# Editing a minibinder against immunity protein Imm1

The starting design was a 76-residue minibinder that laid its fourth strand alongside a strand of its target, immunity protein Imm1 from Micrococcaceae.

Target sequence: MASPAPATDLWWSATVRGEVDPDWHRLESAAQIADLVHALTDPRDKLILEDEPPTRYAQIMLLGDGLFMVEIAKRFEGRGAYNWRIGRGRAADEAANDPQDLVQFLQELTAAETIEVLVSWAQGHGLPLPYGAALRTYGTPPDPGLGV

Starting binder: MKEVKVEIKLYLRNGDVIEGEAEVDELKLVMKAVDEFAEESMKNYPSLKSREDISIIQITVTYKGEKMYIQLVFNQ

Binder residues Tyr69, Gln71 and Val73 paired through backbone hydrogen bonds with target Thr137, Leu135 and Ala133, respectively. The binder's Tyr11 and Ile56 rested against target Pro144, while Met31, on its first helix, met target Leu102 and Gln104. All structures and binding outcomes here were computed, and none was checked by experiment.

## The paired strand and its neighbours

Round 1 made the binder edits Gln71Tyr/Val73Phe. Beyond the strand pairing, Gln71 had hydrogen-bonded to target Trp84 and the Pro142 backbone, and Val73 had touched target Val148. The predicted binding verdict was strongly unfavorable. No reliable pose emerged, perhaps because two aromatic rings were too bulky here.

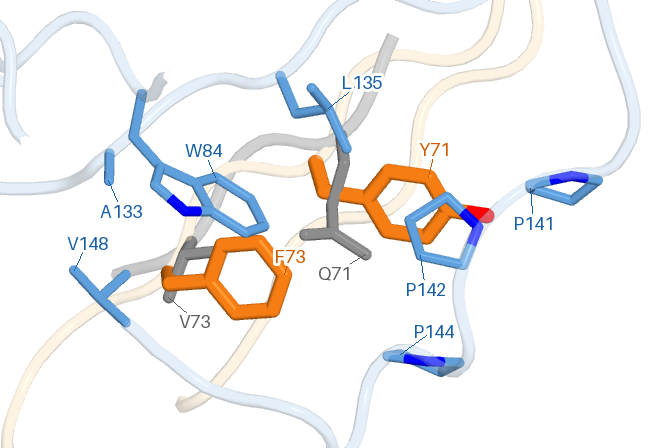
Gln71Tyr/Val73Phe near target Trp84, Pro142 and Val148, with old side chains in gray, new ones in orange and target residues in blue. These views use one predicted model apiece and draw its polar contacts as dashes; a bond that most other predictions lack is treated as absent in the text.

Round 2 tried Met68Val/Tyr69Arg. Met68 had lain against target Arg136 and Tyr138, and Tyr69 against target Thr137, Gly139 and Pro141. The variant showed much poorer predicted binding. It could not be placed with confidence; shortening one side chain and charging the other may have removed useful nonpolar surface.

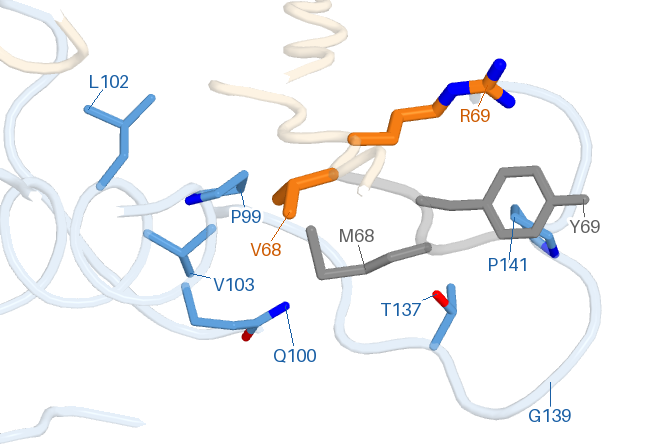
Met68Val/Tyr69Arg with target Pro99, Gln100, Thr137 and Pro141.

Round 3 introduced Gln58His/Tyr69Asn. Gln58, on the third strand, had only grazed target Pro142 and Pro144, while Tyr69 covered target Thr137, Gly139 and Pro141. Compared with the running best, the pair produced far looser modelled binding. His58 met target Pro144, and Asn69 kept the backbone bond and Pro141 but lost its other packing. Losing the ring plausibly outweighed small gains elsewhere.

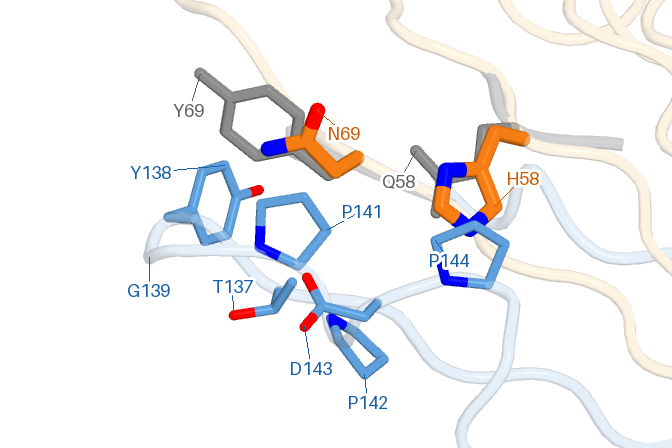
Gln58His/Tyr69Asn beside target Thr137, Pro141 and Pro144.

Round 4 tested Tyr11Val/Lys67Tyr. Tyr11, on the first strand, had leaned on target Pro144, and Lys67 had brushed target Tyr138. The variant was predicted to bind much worse. Its placement was uncertain, though valine may have been too short to replace a ring against proline.

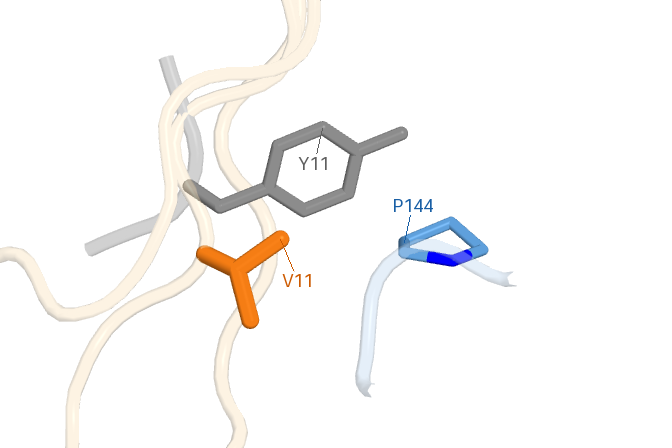
Tyr11Val next to target Pro144.

Round 5 combined Gln71Phe/Phe74Arg. Gln71 had bonded to target Trp84 and Pro142, and Phe74, just past the strand, had touched target Phe105. The computed call was far worse. There was no dependable pose to inspect, but phenylalanine cannot make glutamine's side-chain hydrogen bonds, which may have contributed.

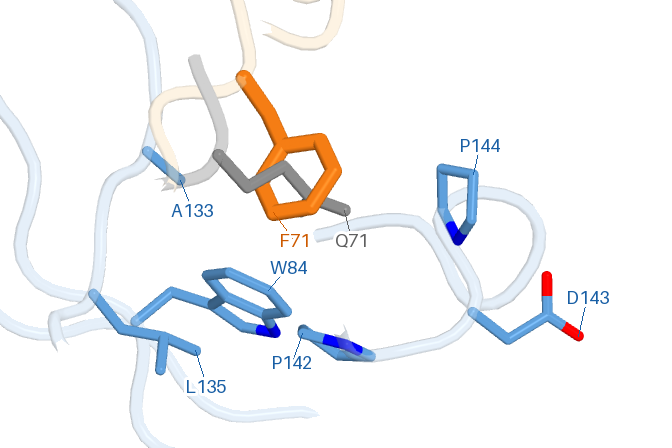
Gln71Phe among target Trp84, Leu135 and Pro142.

## The strand and the binder's tail

Round 6 made Tyr69Phe/Asn75His. Tyr69 had lain over target Thr137, Gly139 and Pro141, and Asn75 against target Leu127 and Leu129. The predicted verdict was favorable, and both edits entered the running best. Phe69 kept the backbone bond and Pro141, while His75 retained Leu129 and added a backbone hydrogen bond with target Tyr131. Binder Gln71 gained packing against target Leu135, and binder Glu66 left target Tyr138. Longer backbone pairing could explain the gain, though neither edit was tested alone.

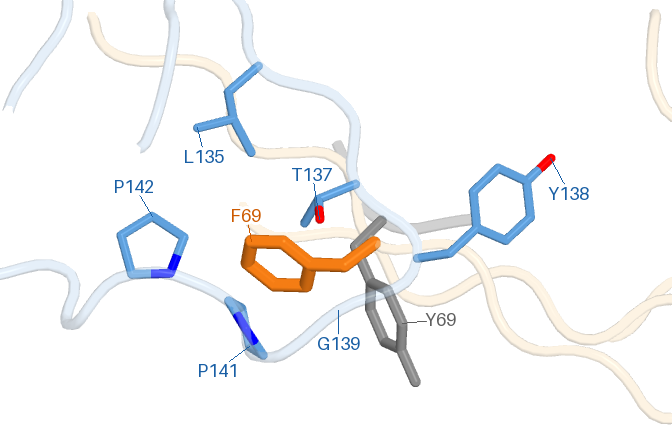
Tyr69Phe beside target Thr137, Gly139 and Pro141.

Round 7 tried Lys28Leu/His75Leu. Lys28, on the helix, had skimmed target Pro99 and Gln100; His75 had engaged target Leu129 and Tyr131. The variant showed much poorer modelled binding. No convincing complex formed. Leucine has the same backbone bonding groups, so any harm at position 75 presumably came through side-chain fit or the shape of the tail.

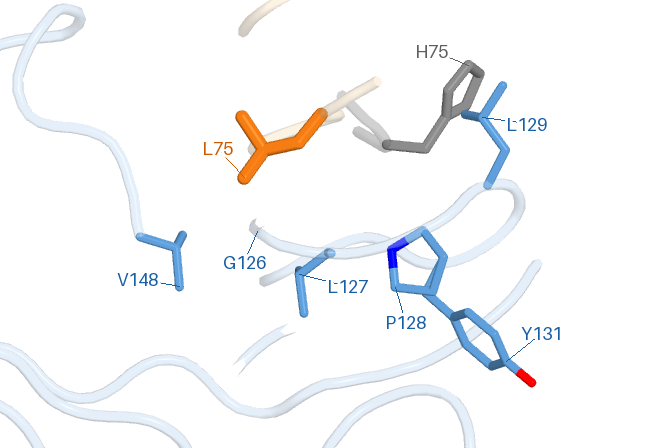
His75Leu near target Leu127, Leu129 and Tyr131.

Round 8 applied Phe69Tyr/Gln71Tyr. Phe69 had touched target Pro141, and Gln71 had bonded to target Trp84 while resting on Leu135 and Pro142. Against the running best, this produced far looser predicted binding. The pose was unresolved. Since the starting design had accommodated Tyr69, suspicion fell mainly on Tyr71.

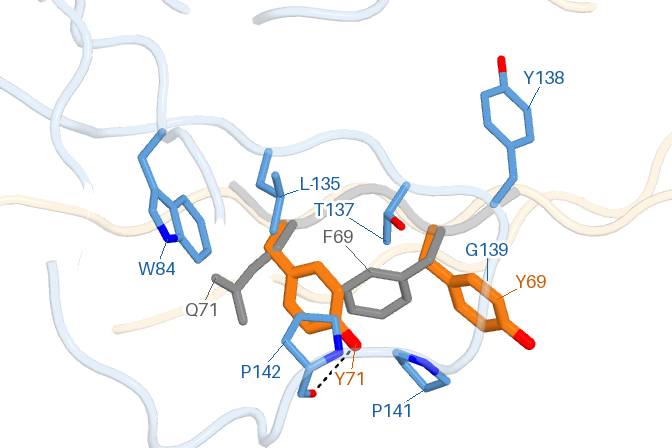
Phe69Tyr/Gln71Tyr with target Trp84, Leu135, Thr137 and Pro141.

Round 9 tested Met68Val/Leu72Ile. Met68 had contacted target Arg136 and Tyr138, and Leu72 target Gln104 and Ala134. The variant was predicted to bind worse. Val68 kept both partners, whereas Ile72 shifted to target Phe105. Both replacements branch close to the backbone, which generally suits strands but may have fitted this surface less closely.

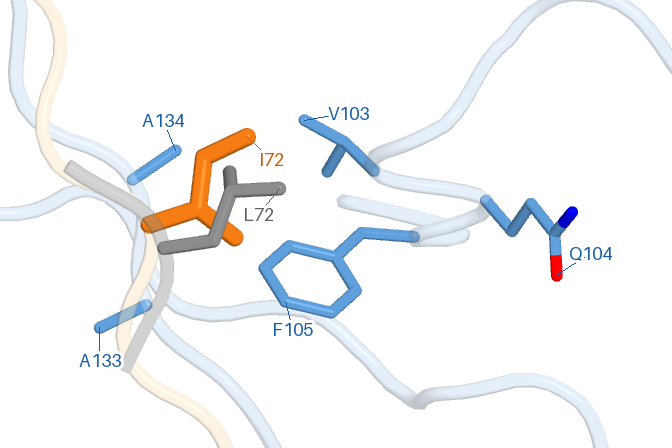
Leu72Ile among target Gln104, Phe105 and Ala134.

Round 10 introduced Gln71Arg/Phe74Tyr, replacing the hydrogen-bond partner of target Trp84 and the ring against target Phe105. The modelled call was much worse. The binder found no trustworthy position. Arginine can form hydrogen bonds, but its length and charge may not have suited glutamine's site.

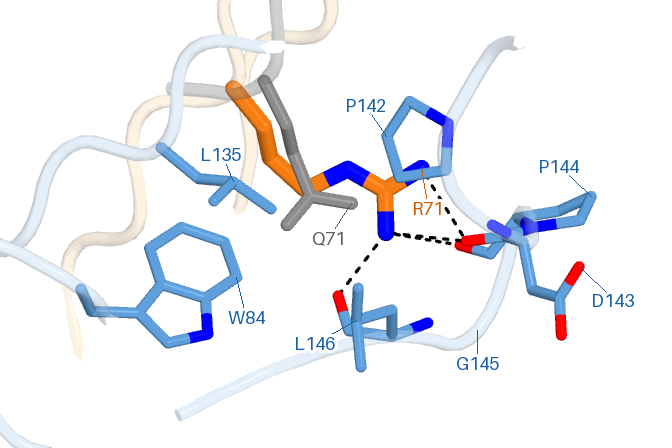
Gln71Arg near target Trp84, Leu135 and Pro142.

## Around the target's proline-rich loop

Round 11 made Leu27Ser/Phe69Leu. Leu27, on the helix, had no consistent target contact; Phe69 had paired with target Thr137 and touched Pro141. The computed verdict was strongly unfavorable. Ser27 remained out of contact and Leu69 kept both partners, so the contacts did not explain the drop.

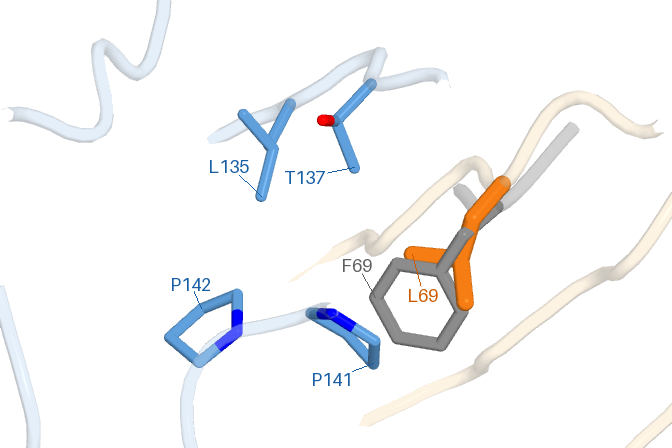
Phe69Leu beside target Thr137 and Pro141.

Round 12 tried Tyr11Ile/Gln58Tyr. Tyr11 had rested on target Pro144, while Gln58 had scarcely reached that loop. The variant showed far poorer predicted binding. Tyr58 lay against target Pro142 and Pro144 and bonded to the Asp143 and Pro144 backbones, but binder Ile11 and Ile56 were both off Pro144. The new bonds apparently did not compensate for the original packing.

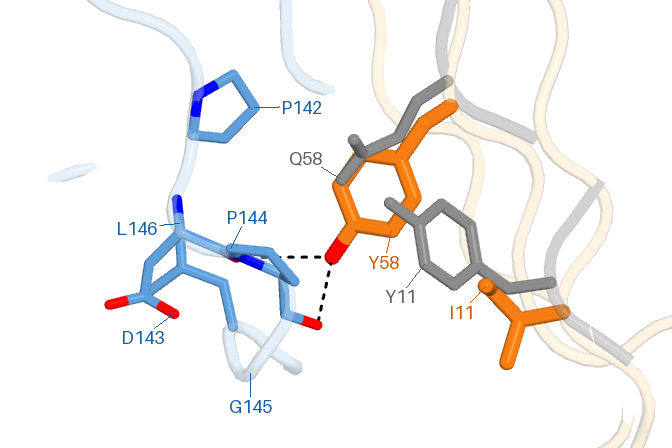
Tyr11Ile/Gln58Tyr along target Pro142, Asp143 and Pro144.

Round 13 combined Tyr11Phe/Gln71Thr. Tyr11 had touched target Pro144, and Gln71 had hydrogen-bonded to target Trp84. Relative to the running best, the pair produced much looser computed binding. Phe11 kept Pro144, and Thr71 kept the strand pairing but touched Trp84 without bonding to it. That missing bond was a likely cause, although loss of the Tyr11 hydroxyl could also have mattered.

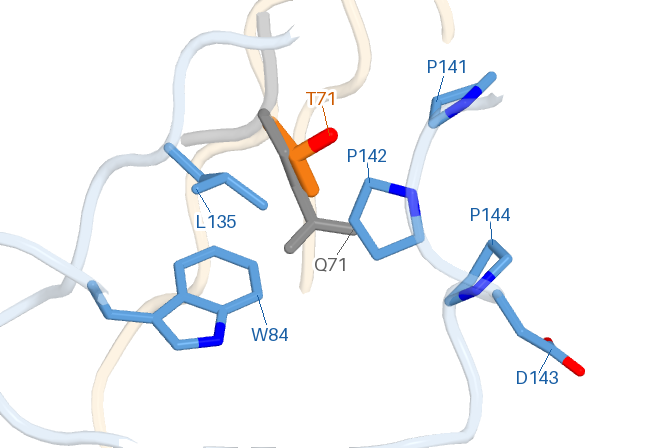
Gln71Thr among target Trp84, Leu135 and Pro142.

## The helix and the adjoining strand

Round 14 tested Met31Asn/Phe74Thr. In the running best, Met31 had only brushed target Pro99, Asp101 and Gln104, and Phe74 had sat against target Phe105. The variant was predicted to bind far better, and both edits were carried forward. Asn31 hydrogen-bonded to target Gln104 and the Val103 backbone, while Thr74 made only glancing contacts. Binder Leu27 now reached target Ala96, Asn97 and Asp98. A short polar side chain may have seated the helix against this loop, though removing the ring at position 74 could also have helped.

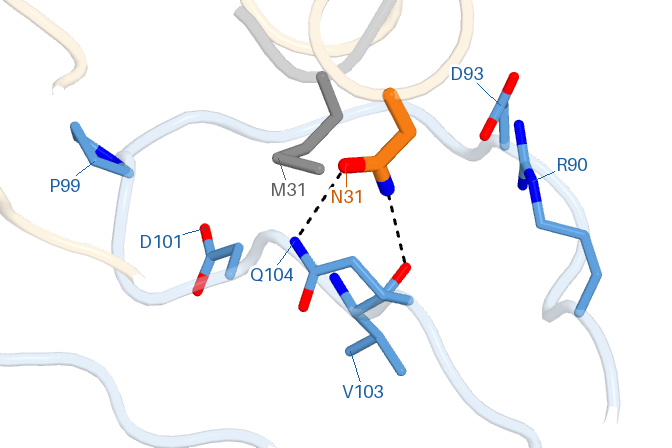
Met31Asn with target Pro99, Val103 and Gln104.

Round 15 applied Met68Leu/Phe69Leu. Met68 had contacted target Pro99, Gln100, Arg136 and Tyr138, and Phe69 target Thr137, Gly139 and Pro141. The predicted call was no real difference, and the running best stayed unchanged. The leucines preserved most of those contacts, suggesting that they supplied enough nonpolar bulk. This also hinted that Leu27Ser had hurt in round 11, albeit in a different background.

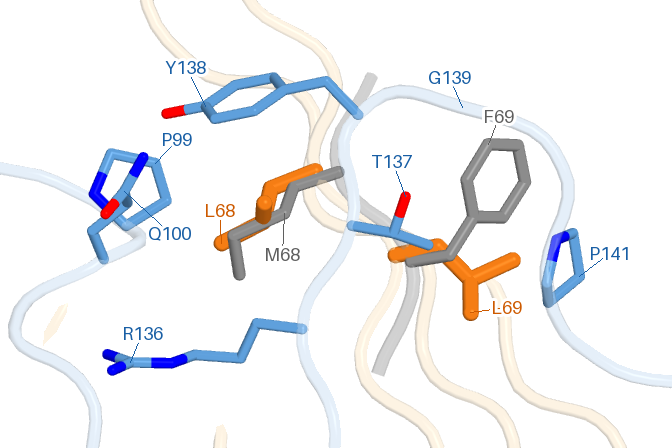
Met68Leu/Phe69Leu beside target Pro99, Arg136, Tyr138 and Pro141.

Round 16 made Met68Gln/Leu72Val. Met68 had bridged the target's Pro99 and Arg136 regions, and Leu72 had touched target Gln104, Phe105 and Ala134. The modelled verdict was strongly unfavorable. No credible pose remained, possibly because a polar side chain and a smaller one together weakened the strand's packing.

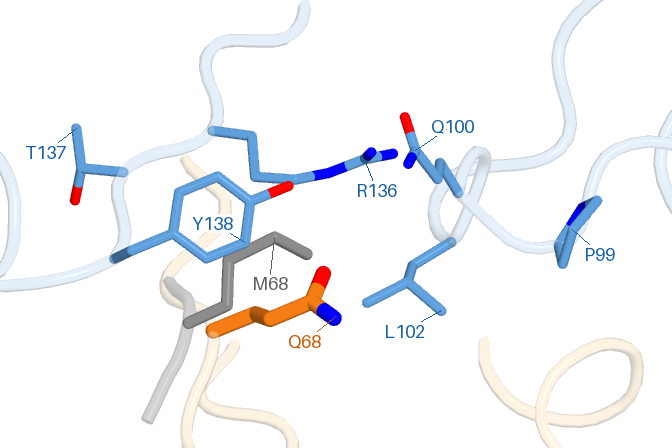
Met68Gln among target Pro99, Gln100, Arg136 and Tyr138.

Round 17 tried Asn31Gln/His75Lys. Asn31 had bonded to target Val103 and Gln104, and His75 to target Tyr131. The variant showed much poorer predicted binding. All those bonds disappeared, binder Leu27 lost target Ala96 and Asn97, and binder Arg51 came near the like-charged target Arg90. The longer amide may have unseated the helix, but its effect could not be separated from the change in the tail.

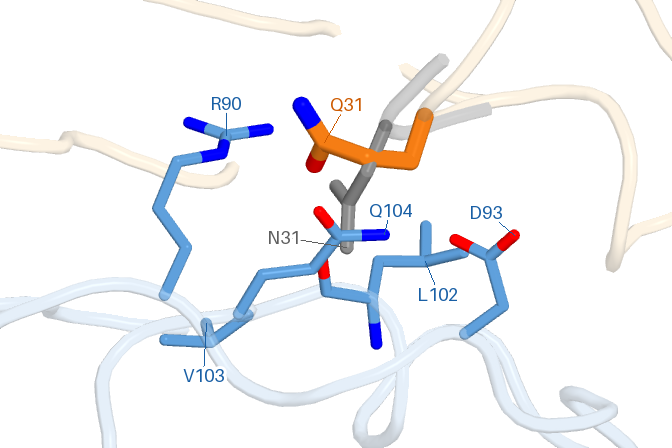
Asn31Gln near target Arg90, Val103 and Gln104.

## The whole interface

The best design came from round 14 and carried Met31Asn/Tyr69Phe/Phe74Thr/Asn75His. It had a confidently modelled interface and was predicted to bind far better than the start.

Best binder: MKEVKVEIKLYLRNGDVIEGEAEVDELKLVNKAVDEFAEESMKNYPSLKSREDISIIQITVTYKGEKMFIQLVTHQ

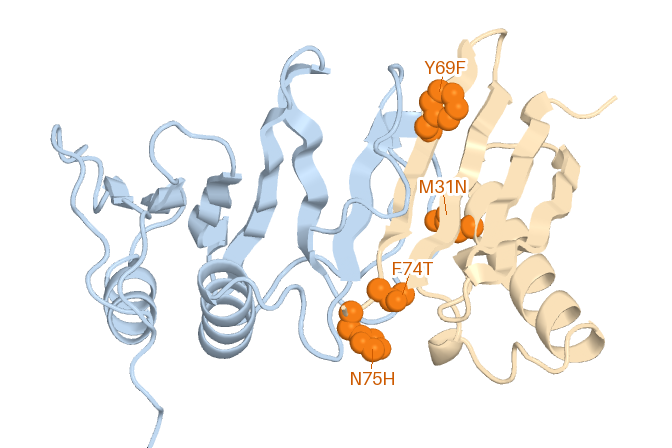
The whole final complex, with the target in pale blue, the binder in pale orange and side chains that differ from the start as orange spheres.

The predictions favor a binder whose positions 69, 71 and 73 pair with the target strand, with the tail adding backbone bonds from His75 to target Tyr131 and from Gln76 to target Leu127. They favor glutamine at 71, within bonding reach of target Trp84 and Pro142, and sizeable nonpolar neighbours: methionine or leucine at 68, phenylalanine or leucine at 69, and leucine at 72. Binder Tyr11 and Ile56 are best left against target Pro144, while position 74 need not be aromatic.

On the helix, the favored arrangement has Asn31 bonding to target Val103 and Gln104, Leu27 lying along target Ala96 to Pro99, and Asp35 forming a salt bridge with target Arg90.

Because edits always came in pairs, preferences at single positions remain inferences. Within that limit, the predictions argue against aromatic residues, arginine or threonine at 71; valine or glutamine at 68; asparagine or arginine at 69; valine or isoleucine at 11 or 72; glutamine at 31; and leucine or lysine at 75.